Designing a minibinder against an Archangiaceae SET domain methyltransferase

The site on this SET domain-containing protein-lysine N-methyltransferase from Archangiaceae mixes greasy and charged chemistry. A helix bearing both hydrophobic side chains and arginine lies near an acid-rich loop, so a binder must cover nonpolar surface while accommodating charges of both signs. All structures and binding effects described here are calculated, with none measured.

Target sequence: MEKVFVAECRLGRGLFAEVPLKRGEVILTFAGQVLSLREVMGRPDSFNMLQIGRGEYLDLESPGLYGNHSCEPNAGLRDNTTLVAMRDILAGEEIQYDYSTTMSEDLETMECRCCTRSCRGVVRDFRYLPPEVRHRYLSLGLVPDFILEEQTVPLPLFAEEGLAGS

Starting binder, 88 residues: MTYKEEFEMLLSQSEKLAADNDEAVEASKNRELRPLLRMFKMLNKELRALNFDGLTDQEKKDNIKLLKVSSSKFTNKATEVFAEEAAQ

Here is the predicted structure of the unmutated complex.
Amino acid sequence: MEKVFVAECRLGRGLFAEVPLKRGEVILTFAGQVLSLREVMGRPDSFNMLQIGRGEYLDLESPGLYGNHSCEPNAGLRDNTTLVAMRDILAGEEIQYDYSTTMSEDLETMECRCCTRSCRGVVRDFRYLPPEVRHRYLSLGLVPDFILEEQTVPLPLFAEEGLAGS
Amino acid sequence: MTYKEEFEMLLSQSEKLAADNDEAVEASKNRELRPLLRMFKMLNKELRALNFDGLTDQEKKDNIKLLKVSSSKFTNKATEVFAEEAAQ
């Protein structure tokens, strides 16, 4: 049985649970062609991209491409492409994740229309999230490796300065 | 015109195109146009830093083509979006 289906929602199309999903359950793995920045910009066609690394993007395929943003998500990304349930999700409930957990290159600034109590009004890179929100995603393991690397604050002075310049 | 002269001309035009559209894209409600402009700028920065003289002739041609395609990609989308927004 398929775990998800696509249907109409307030924002157009959305991703919905076909069956009840348990907290921690894998919902889907995002699928699509992996593209570099050069490949993205060298194509004339339009696309729905998920950042999966620095300068790396997944040209999302159905059904994952219909996953909408929420500032109060019920799903999150484990690893860079695996969507998991953050809590028990009822059959027929819309599956939403926080797009900011996939953004690190200042590519997007989107008006947020999720209309949740905790709505931030705008969707931006992970580093602009309130500290408590960032900490929550980090503690749940729902932050991709390319963003985790940016959360580490290296010493401003390289300890082996001569080696850093080689 | 040499490959280098063509590349520099096209890159300068691409940088200007991006800069000239900053304000209009920022004001747009379209969800695709802002990311597209940002990627266009990222590409322009990458190409500006390129050691063009060190490339093979084929690589030079490829980068010139990339500039043409990426500029057209941005222009076509921006034109579509701005026309749609003007009609609202």

The binder meets the target through its second and third helices. Each candidate makes one substitution in the incumbent, the best design so far.

The first candidate changes glutamate 80 to lysine, and computed binding is essentially unchanged. Neither side chain holds a steady contact with the target from this third-helix position, which probably explains the indifference to charge. The starting design remains the incumbent.

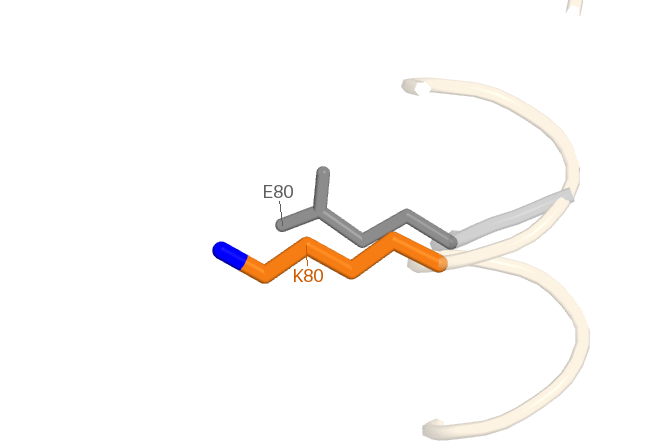
Glutamate 80 to lysine, with no target residue close enough to draw; close-ups show old side chains in gray, new ones in orange and target residues in blue. Only one of the repeated predictions is pictured each time, with dashes for its possible hydrogen bonds; some don't hold up in repeat predictions, and the text doesn't count them.

Changing leucine 43 to glycine is predicted to weaken binding greatly. The leucine, in the second helix, rests against the target's Arg38 and Met41, and without it no reliable bound arrangement emerges. Glycine probably both leaves a cavity and loosens the helix.

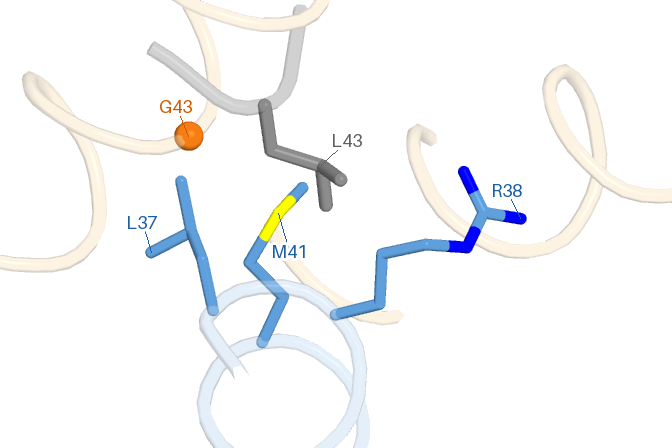
Leucine 43 to glycine, with target Leu37, Arg38 and Met41.

Methionine 39 to isoleucine comes out far behind in the prediction. The methionine reaches from the second helix among the target's Leu37, Val40, Met41, Met49 and Leu107, whereas the isoleucine version cannot be placed with confidence. Hydrophobicity alone seems insufficient, and a long, flexible side chain may be needed.

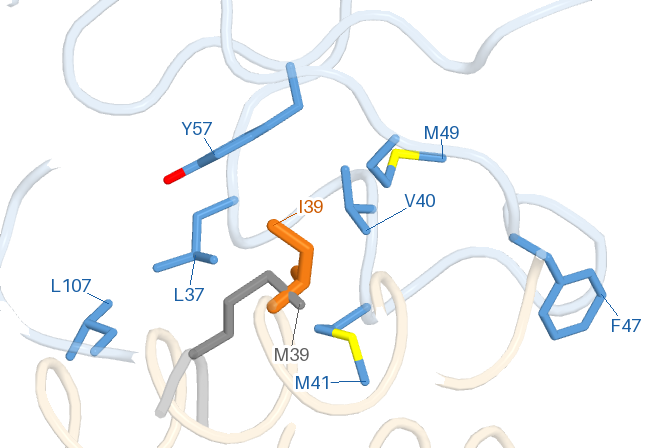
Methionine 39 to isoleucine, with target residues including Leu37, Val40, Met41 and Leu107.

With leucine 66 to alanine, in the third helix, computed binding drops sharply. Alanine still touches the target's Arg38, but the salt bridge from binder Glu46 to that arginine disappears. Leucine's bulk may hold the arginine in position for pairing.

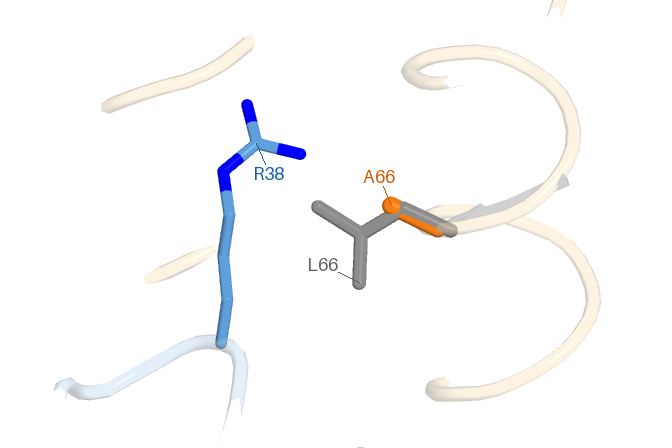
Leucine 66 to alanine beside target Arg38, with the old binder overlaid on the new pose.

Arginine 34 to glutamate is expected to hurt badly. Both residues only graze the target's Leu107 and Thr109 from the second helix, so direct contacts do not explain the loss. Repulsion from the target's acidic loop is a plausible cause.

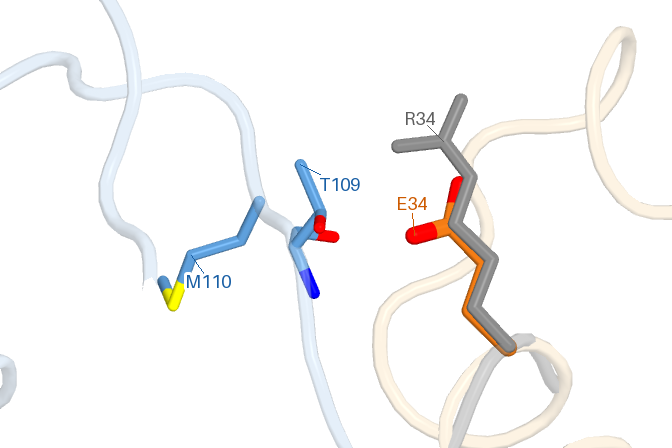
Arginine 34 to glutamate, with target Thr109 and Met110.

Leucine 36 to phenylalanine also falls far behind in the prediction. The ring keeps this second-helix position against target Met41 and adds Phe47, but binder Lys73 loses its contact with Met41 and its hydrogen bond to the target's Asp45 backbone. The extra bulk may disturb the neighboring fit.

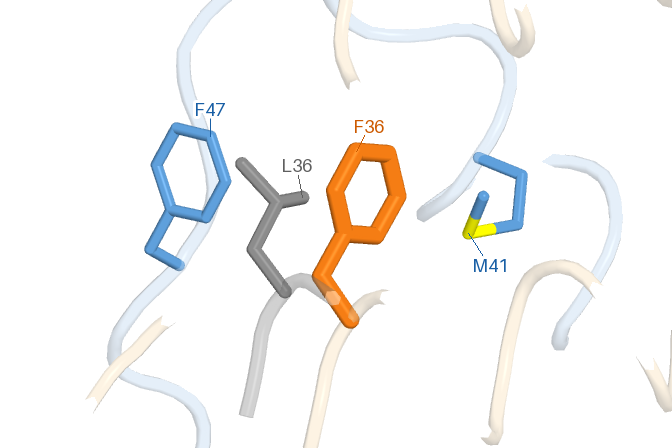
Leucine 36 to phenylalanine, with target Met41 and Phe47.

Changing the binder's arginine 38 to glutamine is predicted to strengthen binding. Glutamine keeps the second helix's contact with target Leu107 and also touches Asp106. The arginine had no salt bridge to lose, and a shorter, neutral side chain may settle against the loop more easily. This candidate becomes the incumbent.

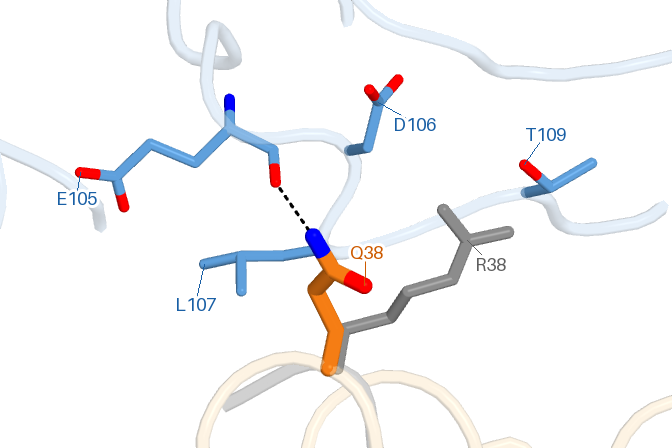
Arginine 38 to glutamine, with target Glu105, Asp106, Leu107 and Thr109.

Methionine 39 to glutamine sends computed binding far down. Glutamine still meets the target's Leu37 and Met41 but loses Val40, Met49, Tyr57 and Leu107. A polar amide probably suits this greasy pocket poorly; together with the isoleucine result, that suggests both shape and nonpolar character matter.

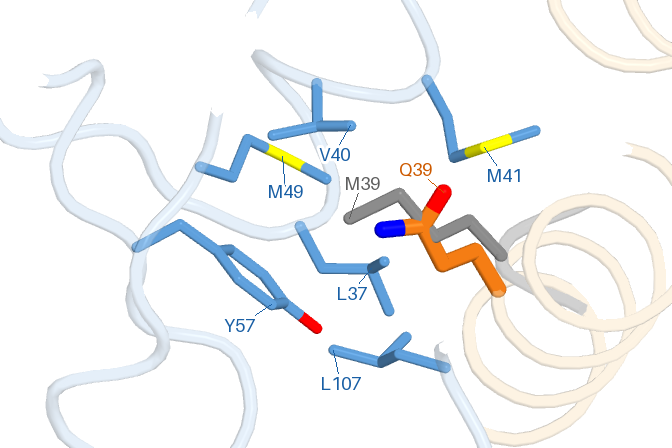
Methionine 39 to glutamine, with target residues including Leu37, Met41, Tyr57 and Leu107.

Phenylalanine 40 to tryptophan leaves the prediction about level. Either ring lies against target Met41 from the second helix, so the larger one appears to fit without adding anything useful. Phenylalanine stays.

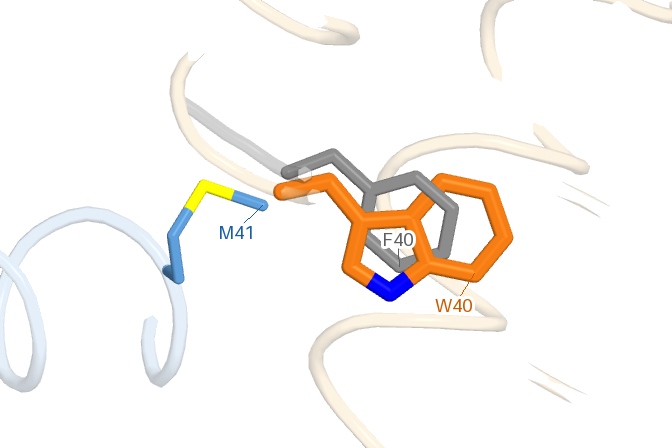
Phenylalanine 40 to tryptophan, with target Met41.

Proline 35 to isoleucine comes out ahead in the prediction. Where the incumbent's proline touches target Leu107, isoleucine touches both Leu107 and Glu108. Binder Arg31 also settles against the target's Tyr99 and Glu108, forming a salt bridge with the latter. Isoleucine offers more nonpolar surface and restores a backbone NH, which may help seat this part of the second helix. The new incumbent carries both Ile35 and Gln38.

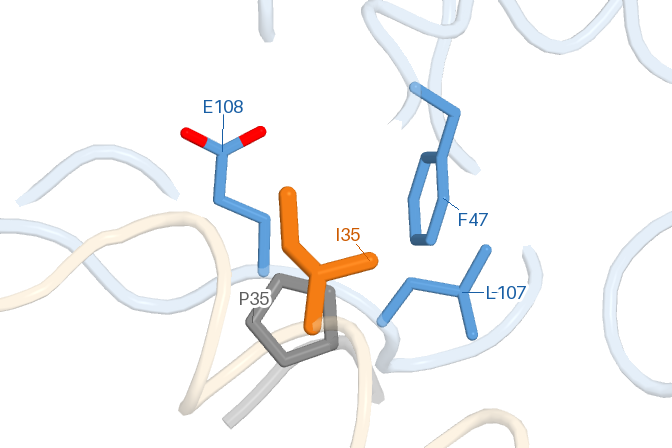
Proline 35 to isoleucine, with target Phe47, Leu107 and Glu108.

Valine 69 to tryptophan is expected to hurt. Valine sits against target Gly42 from the third helix; tryptophan extends to Arg43 and Pro44 and hydrogen bonds to the backbone of Met41 and Gly42. Elsewhere, however, binder Arg31 leaves target Tyr99, and binder Arg34 loses a hydrogen bond that the incumbent makes to target Thr109. The large ring may shift the binder at the expense of those contacts.

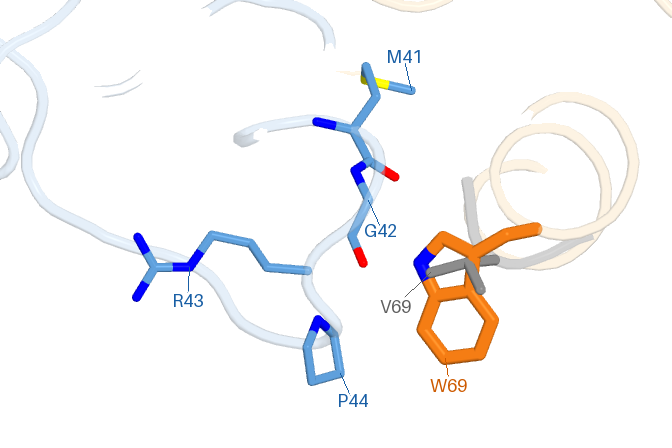
Valine 69 to tryptophan, with target Met41, Gly42, Arg43 and Pro44.

Asparagine 63 to glutamate makes no real difference to computed binding. A hydrogen bond from the third helix to target Arg38 becomes a salt bridge, which may add little because binder Glu46 already pairs with that charge. Asparagine is retained.

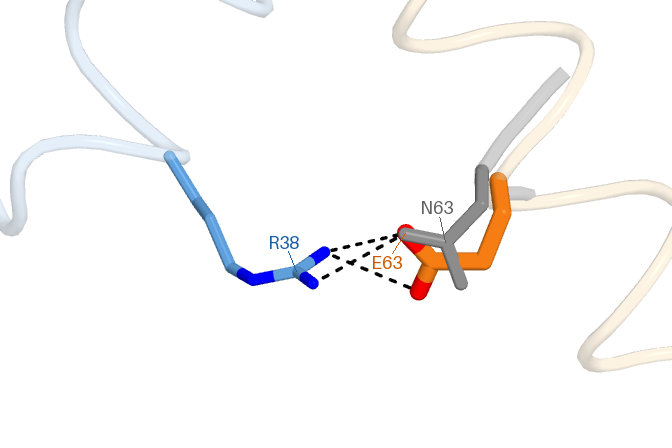
Asparagine 63 to glutamate, with target Arg38.

Lysine 73 to arginine is predicted to weaken binding. Arginine keeps the third helix's hydrogen bonds to the backbone of target Arg43 and Asp45 and adds one to Val40, but it lies against Arg43 instead of Met41. Binder Arg31 and Arg34 again lose target Tyr99 and the Thr109 bond, respectively. Lysine's slimmer tip may fit better here.

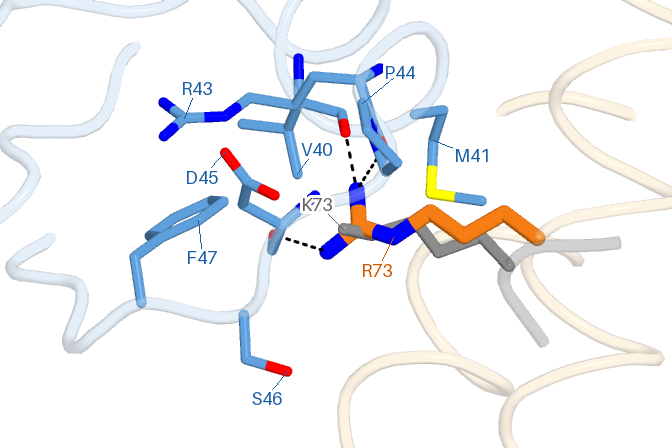
Lysine 73 to arginine, with target residues including Val40, Met41, Arg43 and Asp45.

Computed binding falls steeply with glutamine 38 to aspartate. The contact with target Leu107 survives, but binder Arg34 loses its hydrogen bond to target Thr109. Unlike glutamine or the original arginine, aspartate brings negative charge toward the target's Asp106 and Glu108, and repulsion is a likely cost.

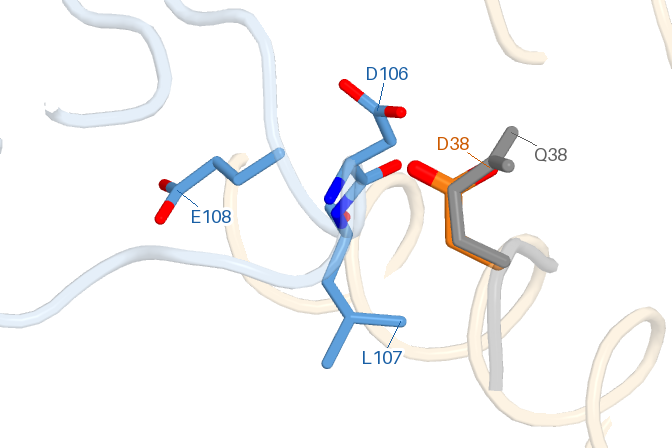
Glutamine 38 to aspartate, with target Asp106, Leu107 and Glu108.

Valine 69 to proline comes out behind in the prediction. Proline still touches target Gly42, but binder Met39 loses target Met41 while picking up Met49. Proline cannot donate a backbone hydrogen bond and may distort the third helix.

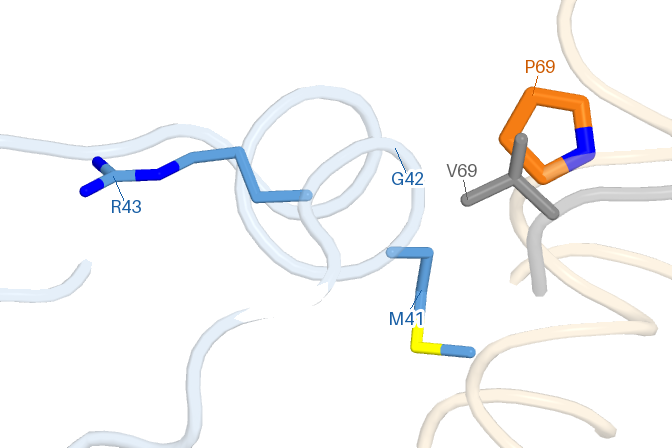
Valine 69 to proline, with target Met41, Gly42 and Arg43.

Leucine 66 to asparagine is expected to hurt considerably. A hydrogen bond to the backbone of target Arg38 replaces the nonpolar contact, and the binder loses both Arg34's bond to target Thr109 and Glu46's salt bridge. Alanine broke the same bridge, supporting the idea that leucine braces the target's arginine.

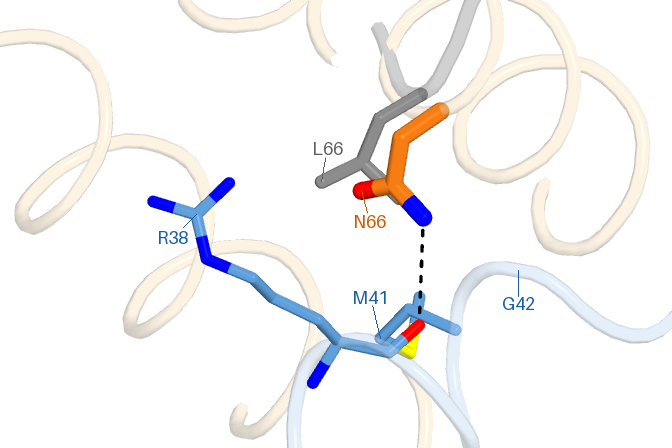
Leucine 66 to asparagine, with target Arg38, Met41 and Gly42.

With arginine 31 to tyrosine, computed binding goes down. From the second helix, arginine lies along the target's Tyr99, Glu108 and Met110 and forms a salt bridge with Glu108. Tyrosine keeps only Met110, and binder Arg34's bond to target Thr109 also goes. Positive charge and flexible reach both seem useful here.

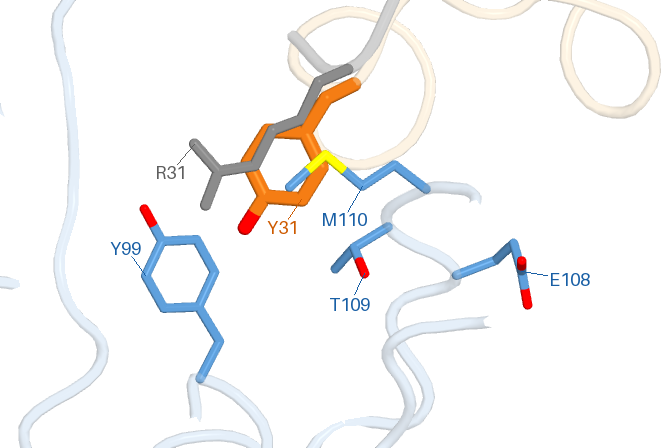
Arginine 31 to tyrosine, with target Tyr99, Glu108, Thr109 and Met110.

The best design overall combines arginine 38 to glutamine with proline 35 to isoleucine. It comes out far ahead of the start in the prediction, with a confidently modelled interface.

Final sequence: MTYKEEFEMLLSQSEKLAADNDEAVEASKNRELRILLQMFKMLNKELRALNFDGLTDQEKKDNIKLLKVSSSKFTNKATEVFAEEAAQ

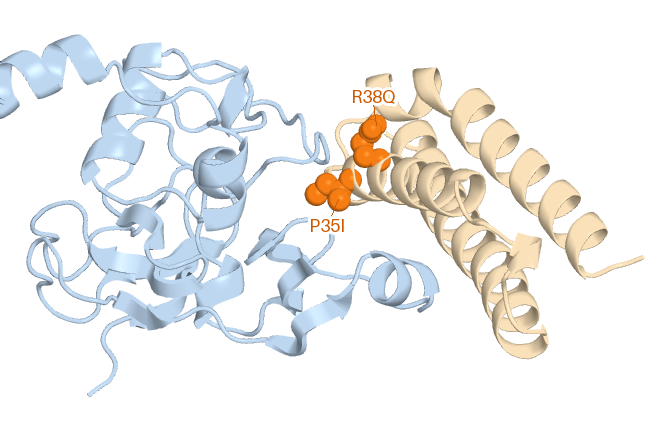
The final complex, with the target in pale blue, the binder in pale orange and the substituted side chains as orange spheres.

The predictions favor a closely fitted hydrophobic center. Binder Met39 reaches among the target's Leu37, Val40, Met41, Tyr57 and Leu107, while binder Leu36, Leu43 and an aromatic residue at 40 cover target Met41. Target Arg38 is best met by leucine at 66, alongside Glu46 and either asparagine or glutamate at 63. Compact Val69 suits target Gly42, and Lys73 suits the loop backbone just beyond it.

Facing the target's acidic loop, the predictions favor hydrophobic isoleucine at 35, neutral glutamine at 38, and arginines at 31 and 34. They disfavor acids at 34 or 38, a branched or polar replacement at 39, smaller residues at 43 or 66, extra bulk at 36, 69 or 73, and proline at 35 or 69. Added contacts are not enough in these models when they come at the cost of the fit elsewhere.